The target is the transcriptional regulator MraZ from Bacteroidota.

Target sequence: MSTFIGKYEAKADVKGRVFIPSVYRKILPEGERDRLVMRKDADNDCLILYPESIWNKKIEELKANLDEWDAEDQLLLMQFVSDAEWLDIDSQGRVLISRKYLGVIGIENNEVLFVGMMDRFAVWGRSRYQQAMLSASDFAVKLKEKMTKKTE

Starting binder: QPRPASEYVFELADVLLRAGRTPEERRARGLTDEENDLFNRAAVNNDLAALEEALRLAHERVGEPMSEEEQRLLEQFRQQRQAEQDYAYYYNQ

Predicted structure:
Amino acid sequence: MSTFIGKYEAKADVKGRVFIPSVYRKILPEGERDRLVMRKDADNDCLILYPESIWNKKIEELKANLDEWDAEDQLLLMQFVSDAEWLDIDSQGRVLISRKYLGVIGIENNEVLFVGMMDRFAVWGRSRYQQAMLSASDFAVKLKEKMTKKTE
Amino acid sequence: QPRPASEYVFELADVLLRAGRTPEERRARGLTDEENDLFNRAAVNNDLAALEEALRLAHERVGEPMSEEEQRLLEQFRQQRQAEQDYAYYYNQ
């Protein structure tokens, strides 16, 4: 069971190489430690990194909600998949994220933040992460509201 | 243009790896989890002690002394790290 939690700082070099936190690399399933799938998030200024098996599950879930015989649905699937790319993890534990993608997510001072998302994890620029996150008090209030409705 | 100190951390990881002449030797020169964490800490925080420990562990594991190229890169890291610390102090007065 792969569970990515926490936040971990990293640094990009001039080429866009970033060390993956070892706590995340250890969590990757056996036989899935050579590469990840990367996709720019549609809603946030972050990149989403998937273990291969989790990506495959996501694709199957997406396919289950789309009509195989509907042309518009198949274009949605095509776009989702075509916007993703493989990231190889080298023997030093690094991935290469293009400077274009690092620019799109607004990194500053080559500072990268890895953020766990349970079965996947995200790459953020620090300032964009801080702008996207709720204050501690707003977070507590909104979470309690969702948990109260769910238990009803 | 001066290179950020962290660039020397990445270059040291490359030099360690490329000393392997075969795919098998290069695989053996891959960083362990402990070494990887220390390299990352060095890159993020310009942590000289972490970088020195990572290099010590890696060279003990591969059974070779640190090369002259690695020694020069480590010294360049020290120098640039100091320059960046000096700049940060001045800017934050």

All structures and effects on binding described here come from computational prediction, not from measurement.

The first step is D37→N in the binder's third helix, and the predicted effect is negative. The aspartate hydrogen-bonds to both the side chain and backbone of target S22, whereas asparagine only grazes that residue. Binder N36 also loses its hold on target R25. A carboxylate seems the better acceptor here, and the starting design remains the current lead.

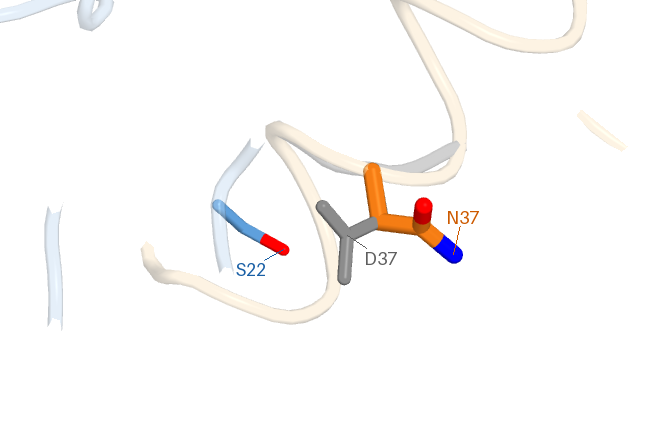
D37→N beside target S22, with the old side chain gray, the new one orange and target residues blue. The close-ups each come from a single predicted structure, whose polar contacts are dashed; the description keeps to bonds found in a majority of the models.

N36→S + L48→A comes out ahead in the prediction and becomes the current lead. In the third helix, serine keeps the asparagine's hydrogen bond to the backbone of target Q92 but gives up its contacts with target R25. Position 48, in the fourth helix, makes no lasting target contact before or after. The contacts do not explain the gain, and neither swap can be credited alone.

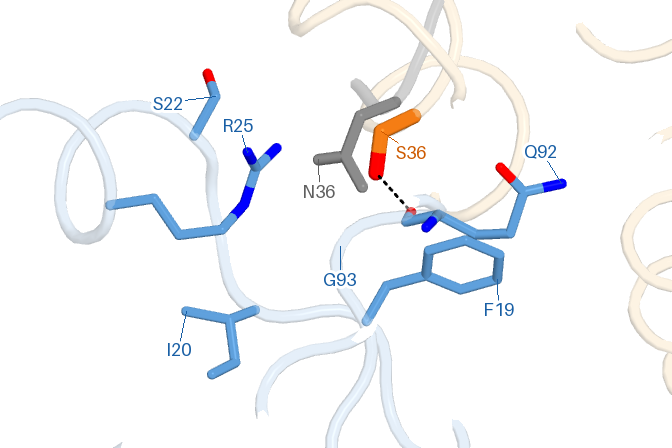
N36→S with target F19, I20, S22, R25, Q92 and G93.

R21→T, in a binder loop, is predicted to be severely damaging, and the binder can no longer be placed reliably. The arginine has no persistent contact with the target, so any role it plays may be indirect, perhaps in shaping the loop.

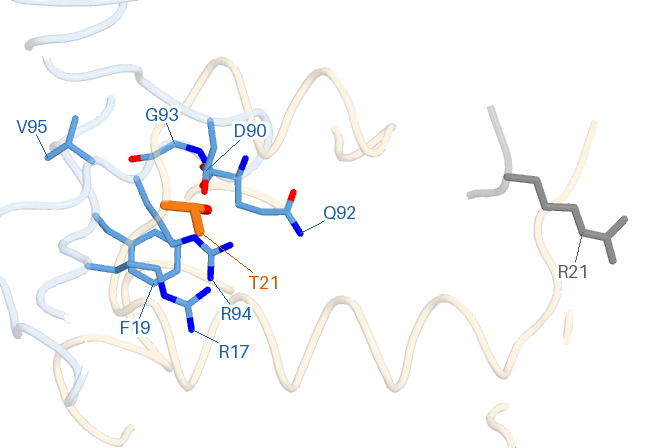
R21→T laid onto the earlier pose, with target R17, F19, D90 and Q92 through V95.

With S36→P, the binder is predicted to bind much worse. Proline rests against target F19 but cannot donate serine's hydrogen bond to the Q92 backbone. Binder L31 also loses its backbone bonds to target S91 and Q92, suggesting that proline distorts the helix and the loop before it.

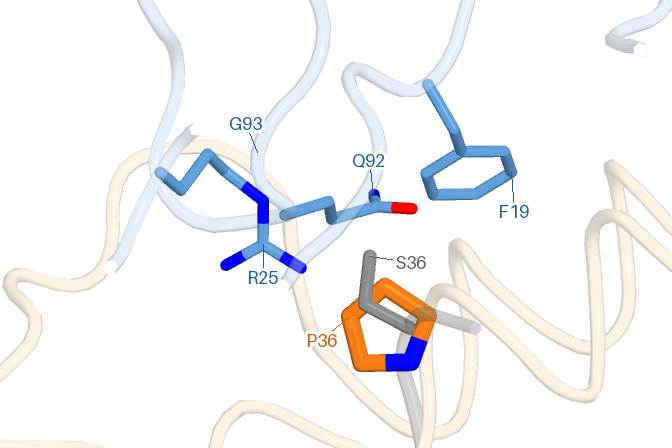
S36→P with target F19, R25, Q92 and G93.

N40→F, also in the third helix, falls far behind in the prediction. The asparagine hydrogen-bonds to the backbone of target E9 while lying against A10 and F19. With phenylalanine the binder shifts, the ring meets target L75 instead, and binder D33 and D37 lose contacts with target S22. The original site apparently suits a small polar group better than a large ring.

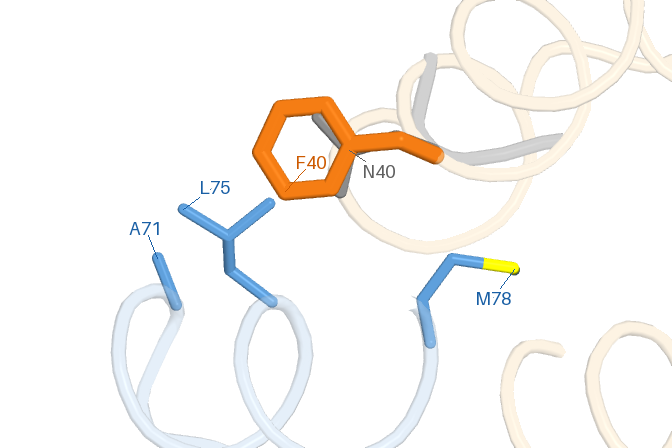
N40→F with the old binder laid onto the new pose, showing target A71, L75 and M78.

The next step, L16→F in the first helix, has a positive predicted effect and is carried forward. Leucine makes no sustained target contact, and phenylalanine just brushes target Q92. So light a touch hardly explains the gain, though the larger side chain may help support the interface's edge.

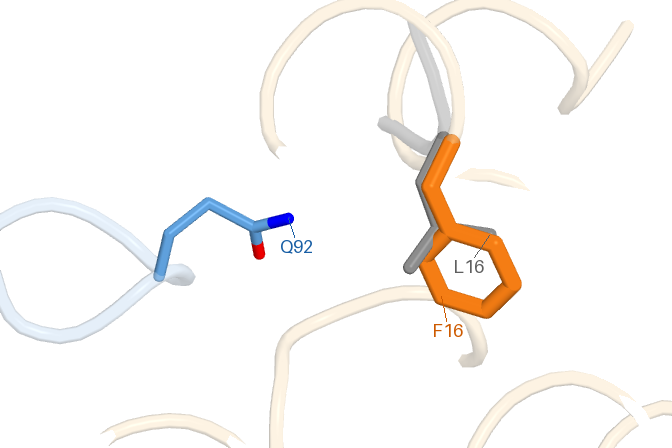
L16→F beside target Q92.

N40→I is predicted to be very damaging, leaving no dependable binding pose. Isoleucine is close to asparagine in size, but it is branched near the backbone and its side chain cannot hydrogen-bond to target E9. Bulk alone is therefore unlikely to be the problem at this position.

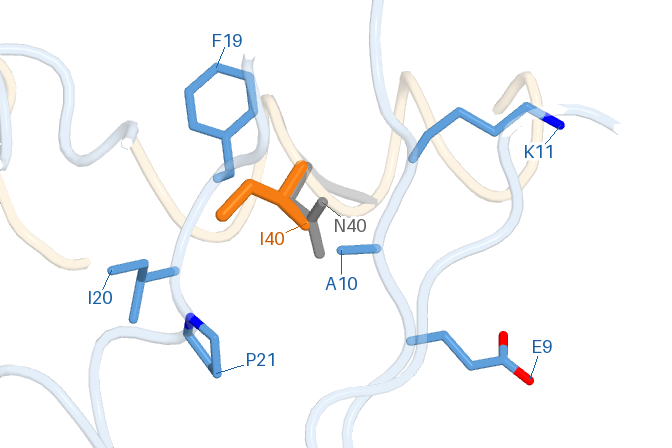
N40→I laid onto the earlier pose, with target E9, A10, K11, F19, I20 and P21.

For D33→Q in the third helix, the predicted effect is strongly negative, again without a trustworthy pose. The aspartate forms a salt bridge with target R25 and nestles against S22 and K26. Glutamine is longer and neutral, so it probably complements this basic patch poorly.

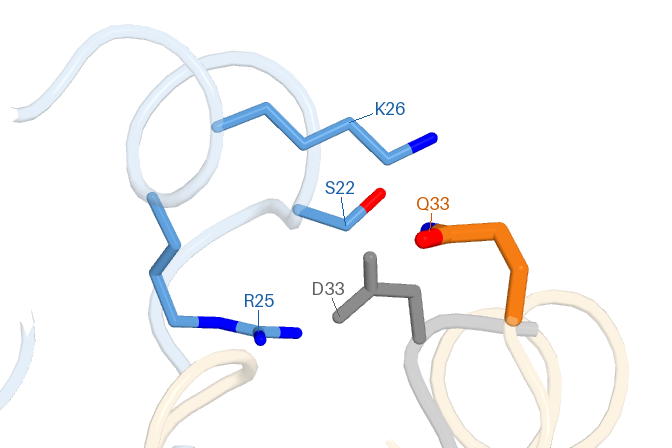
D33→Q laid onto the earlier pose, with target S22, R25 and K26.

The loop swap G30→A is predicted to be advantageous and joins the current lead. Glycine only skims target S91 and Q92, while alanine sits against S91. Backbone hydrogen bonds rearrange too: binder R29 gains one to target Q92 and binder F10 one to target R94, while L31 loses its bond to S91. The methyl group plausibly fills a small gap and restrains the loop.

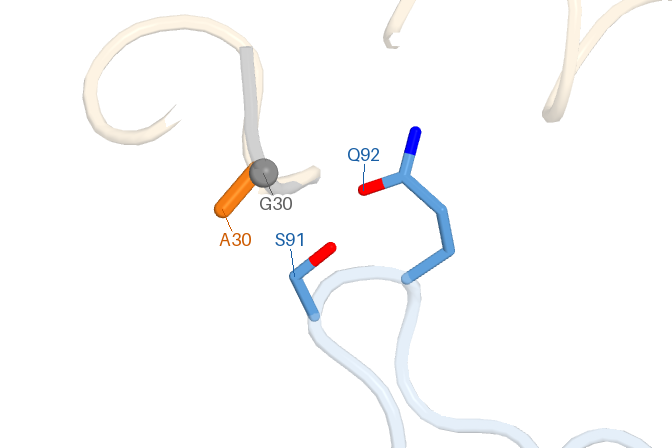
G30→A with target S91 and Q92.

F39→V, in the third helix, is predicted to bind far worse. Both side chains touch target F19, but valine offers much less surface than an aromatic ring. Binder E7 also loses its contacts with target D13 and V14, and new contacts appear elsewhere, suggesting that the binder settles differently around the smaller residue.

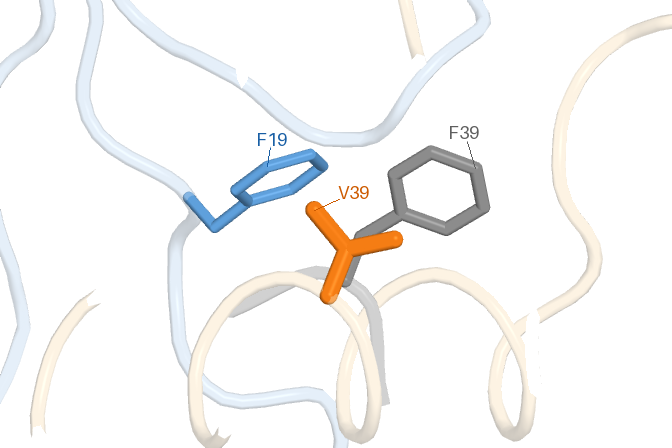
F39→V beside target F19.

F10→V in the first helix comes out well behind in the prediction. The phenylalanine lies against target A12, D13, R17, F19 and R94. Valine keeps the backbone hydrogen bond to R94 but no longer reaches A12 or F19, and binder R29 and S36 lose their bonds to target Q92. The ring appears to span a surface that valine cannot cover.

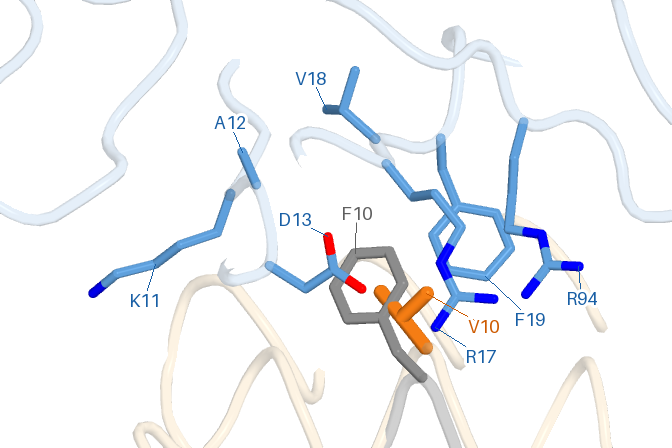
F10→V with target K11, A12, D13, R17, V18, F19 and R94.

The predicted effect of F16→T is negative. Either residue makes only glancing contact with target Q92, but with threonine, binder L17 and R29 lose their contacts with Q92. Binder S36 also loses a hydrogen bond that it makes to target R25 in the current lead. Together with the leucine result, this suggests that a bulky residue at 16 helps position other interface residues.

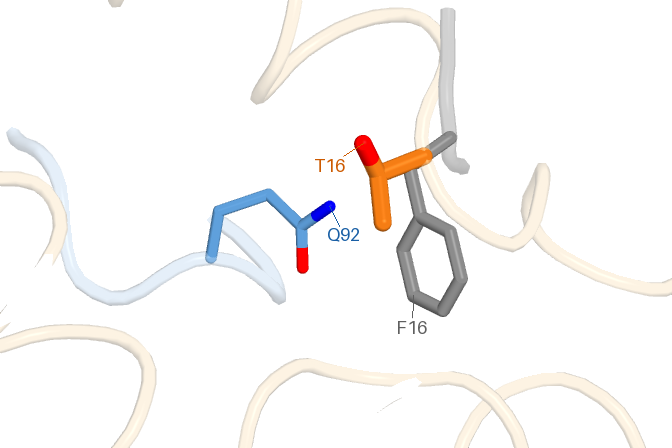
F16→T beside target Q92.

N40→M is predicted to bind much worse. Methionine keeps the contacts with target A10 and F19 and extends to P21, but forfeits the hydrogen bond to the E9 backbone. The backbone bonds from binder F10 to target R94 and from binder R29 to target Q92 also disappear. Added nonpolar contact seems a poor substitute for the polar anchor.

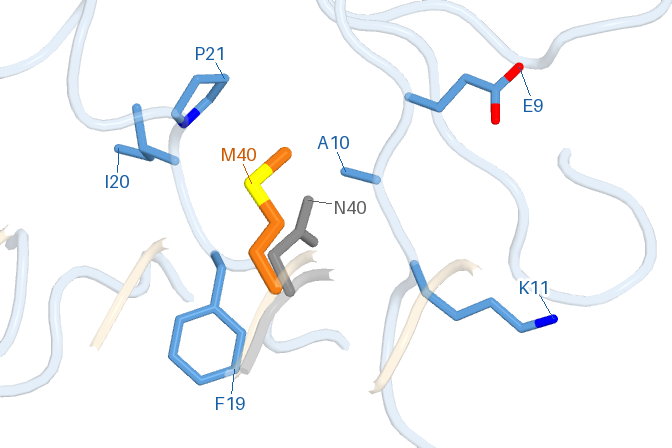
N40→M with target E9, A10, K11, F19, I20 and P21.

N40→I, now tried on the lead containing A30, is again predicted to be highly damaging. No reliable pose emerges, so the altered loop does not rescue it. Phenylalanine, methionine and isoleucine differ in shape, but all lack the amide that bonds to target E9, which is the likeliest common cause.

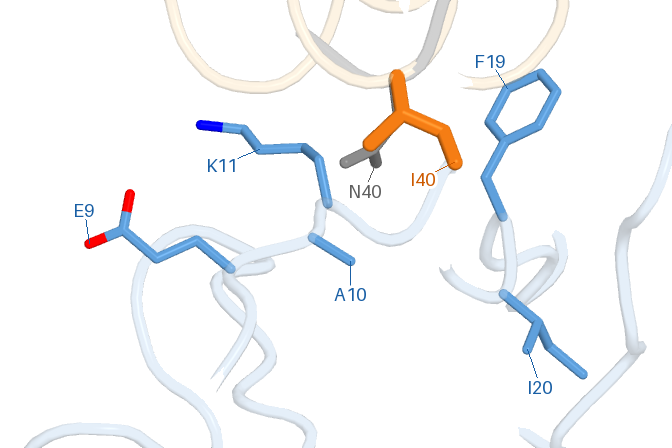
N40→I laid onto the earlier pose, with target E9, A10, K11, F19 and I20.

E7→W + F10→L, both in the first helix, has a strongly negative predicted effect. Tryptophan removes a like-charge pairing with target D13, but also the glutamate's hydrogen bond to the backbone of target V14, which it now scarcely reaches. Leucine touches target K11, D13 and F19 but loses A12, R17 and R94. New contacts elsewhere do not compensate. The blame cannot be divided between the swaps, although the result agrees with the earlier loss on shrinking F10.

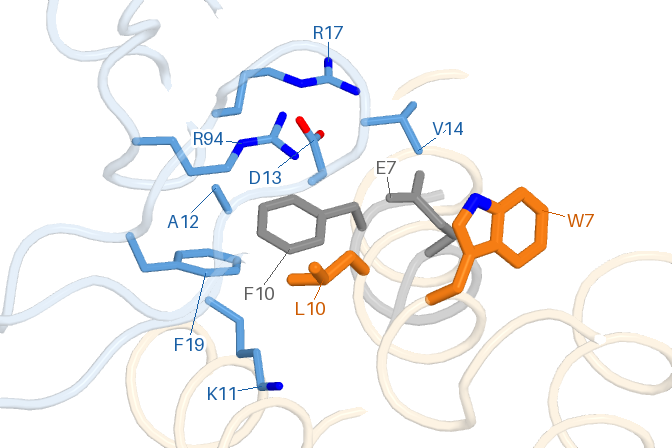
E7→W + F10→L with target K11, A12, D13, V14, R17, F19 and R94.

D14→Q, in the same helix, comes out far behind in the prediction. Salt bridges from the aspartate to target R17 and R94 give way to a hydrogen bond with R94. Backbone bonds from binder F10, R29 and L31 to target R94 or Q92 vanish, although L31 regains its bond to S91. The paired arginines appear to need a negative partner.

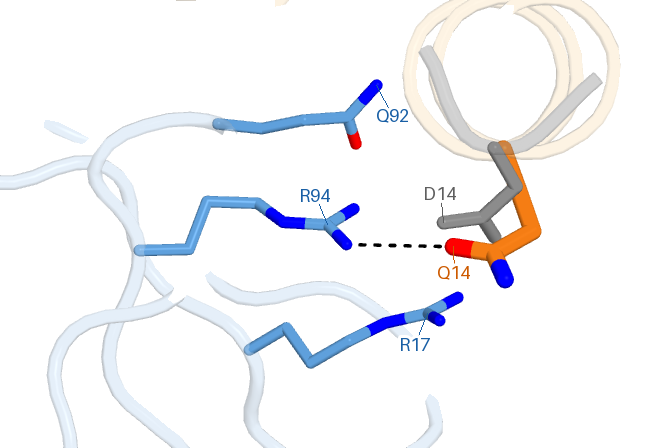
D14→Q with target R17, Q92 and R94.

The best design carries L16→F + G30→A + N36→S + L48→A. It is predicted to bind far better than the starting binder, and its interface is modelled with confidence.

Final binder: QPRPASEYVFELADVFLRAGRTPEERRARALTDEESDLFNRAAVNNDAAALEEALRLAHERVGEPMSEEEQRLLEQFRQQRQAEQDYAYYYNQ

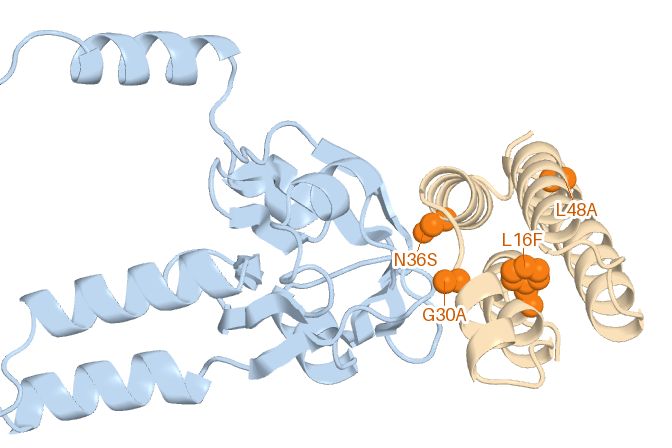
The final complex, with the target pale blue, the binder pale orange and side chains that differ from the start as orange spheres.

Against MraZ, the predictions favor aromatic residues at binder positions 10 and 39, both meeting target F19, flanked by acidic anchors: D14 for target R17 and R94, and D33 for target R25 and K26. They also favor short polar side chains that bond to the target's backbone, with D37 at S22, N40 at E9 and serine or asparagine at 36 facing Q92. Around the target's S91–Q92 loop, alanine at binder position 30 and phenylalanine at 16 are preferred, and binder R21 is worth keeping despite its lack of steady contact. The changes they disfavor are neutralizing these aspartates, shrinking the aromatic rings, placing proline at 36 and making position 40 hydrophobic.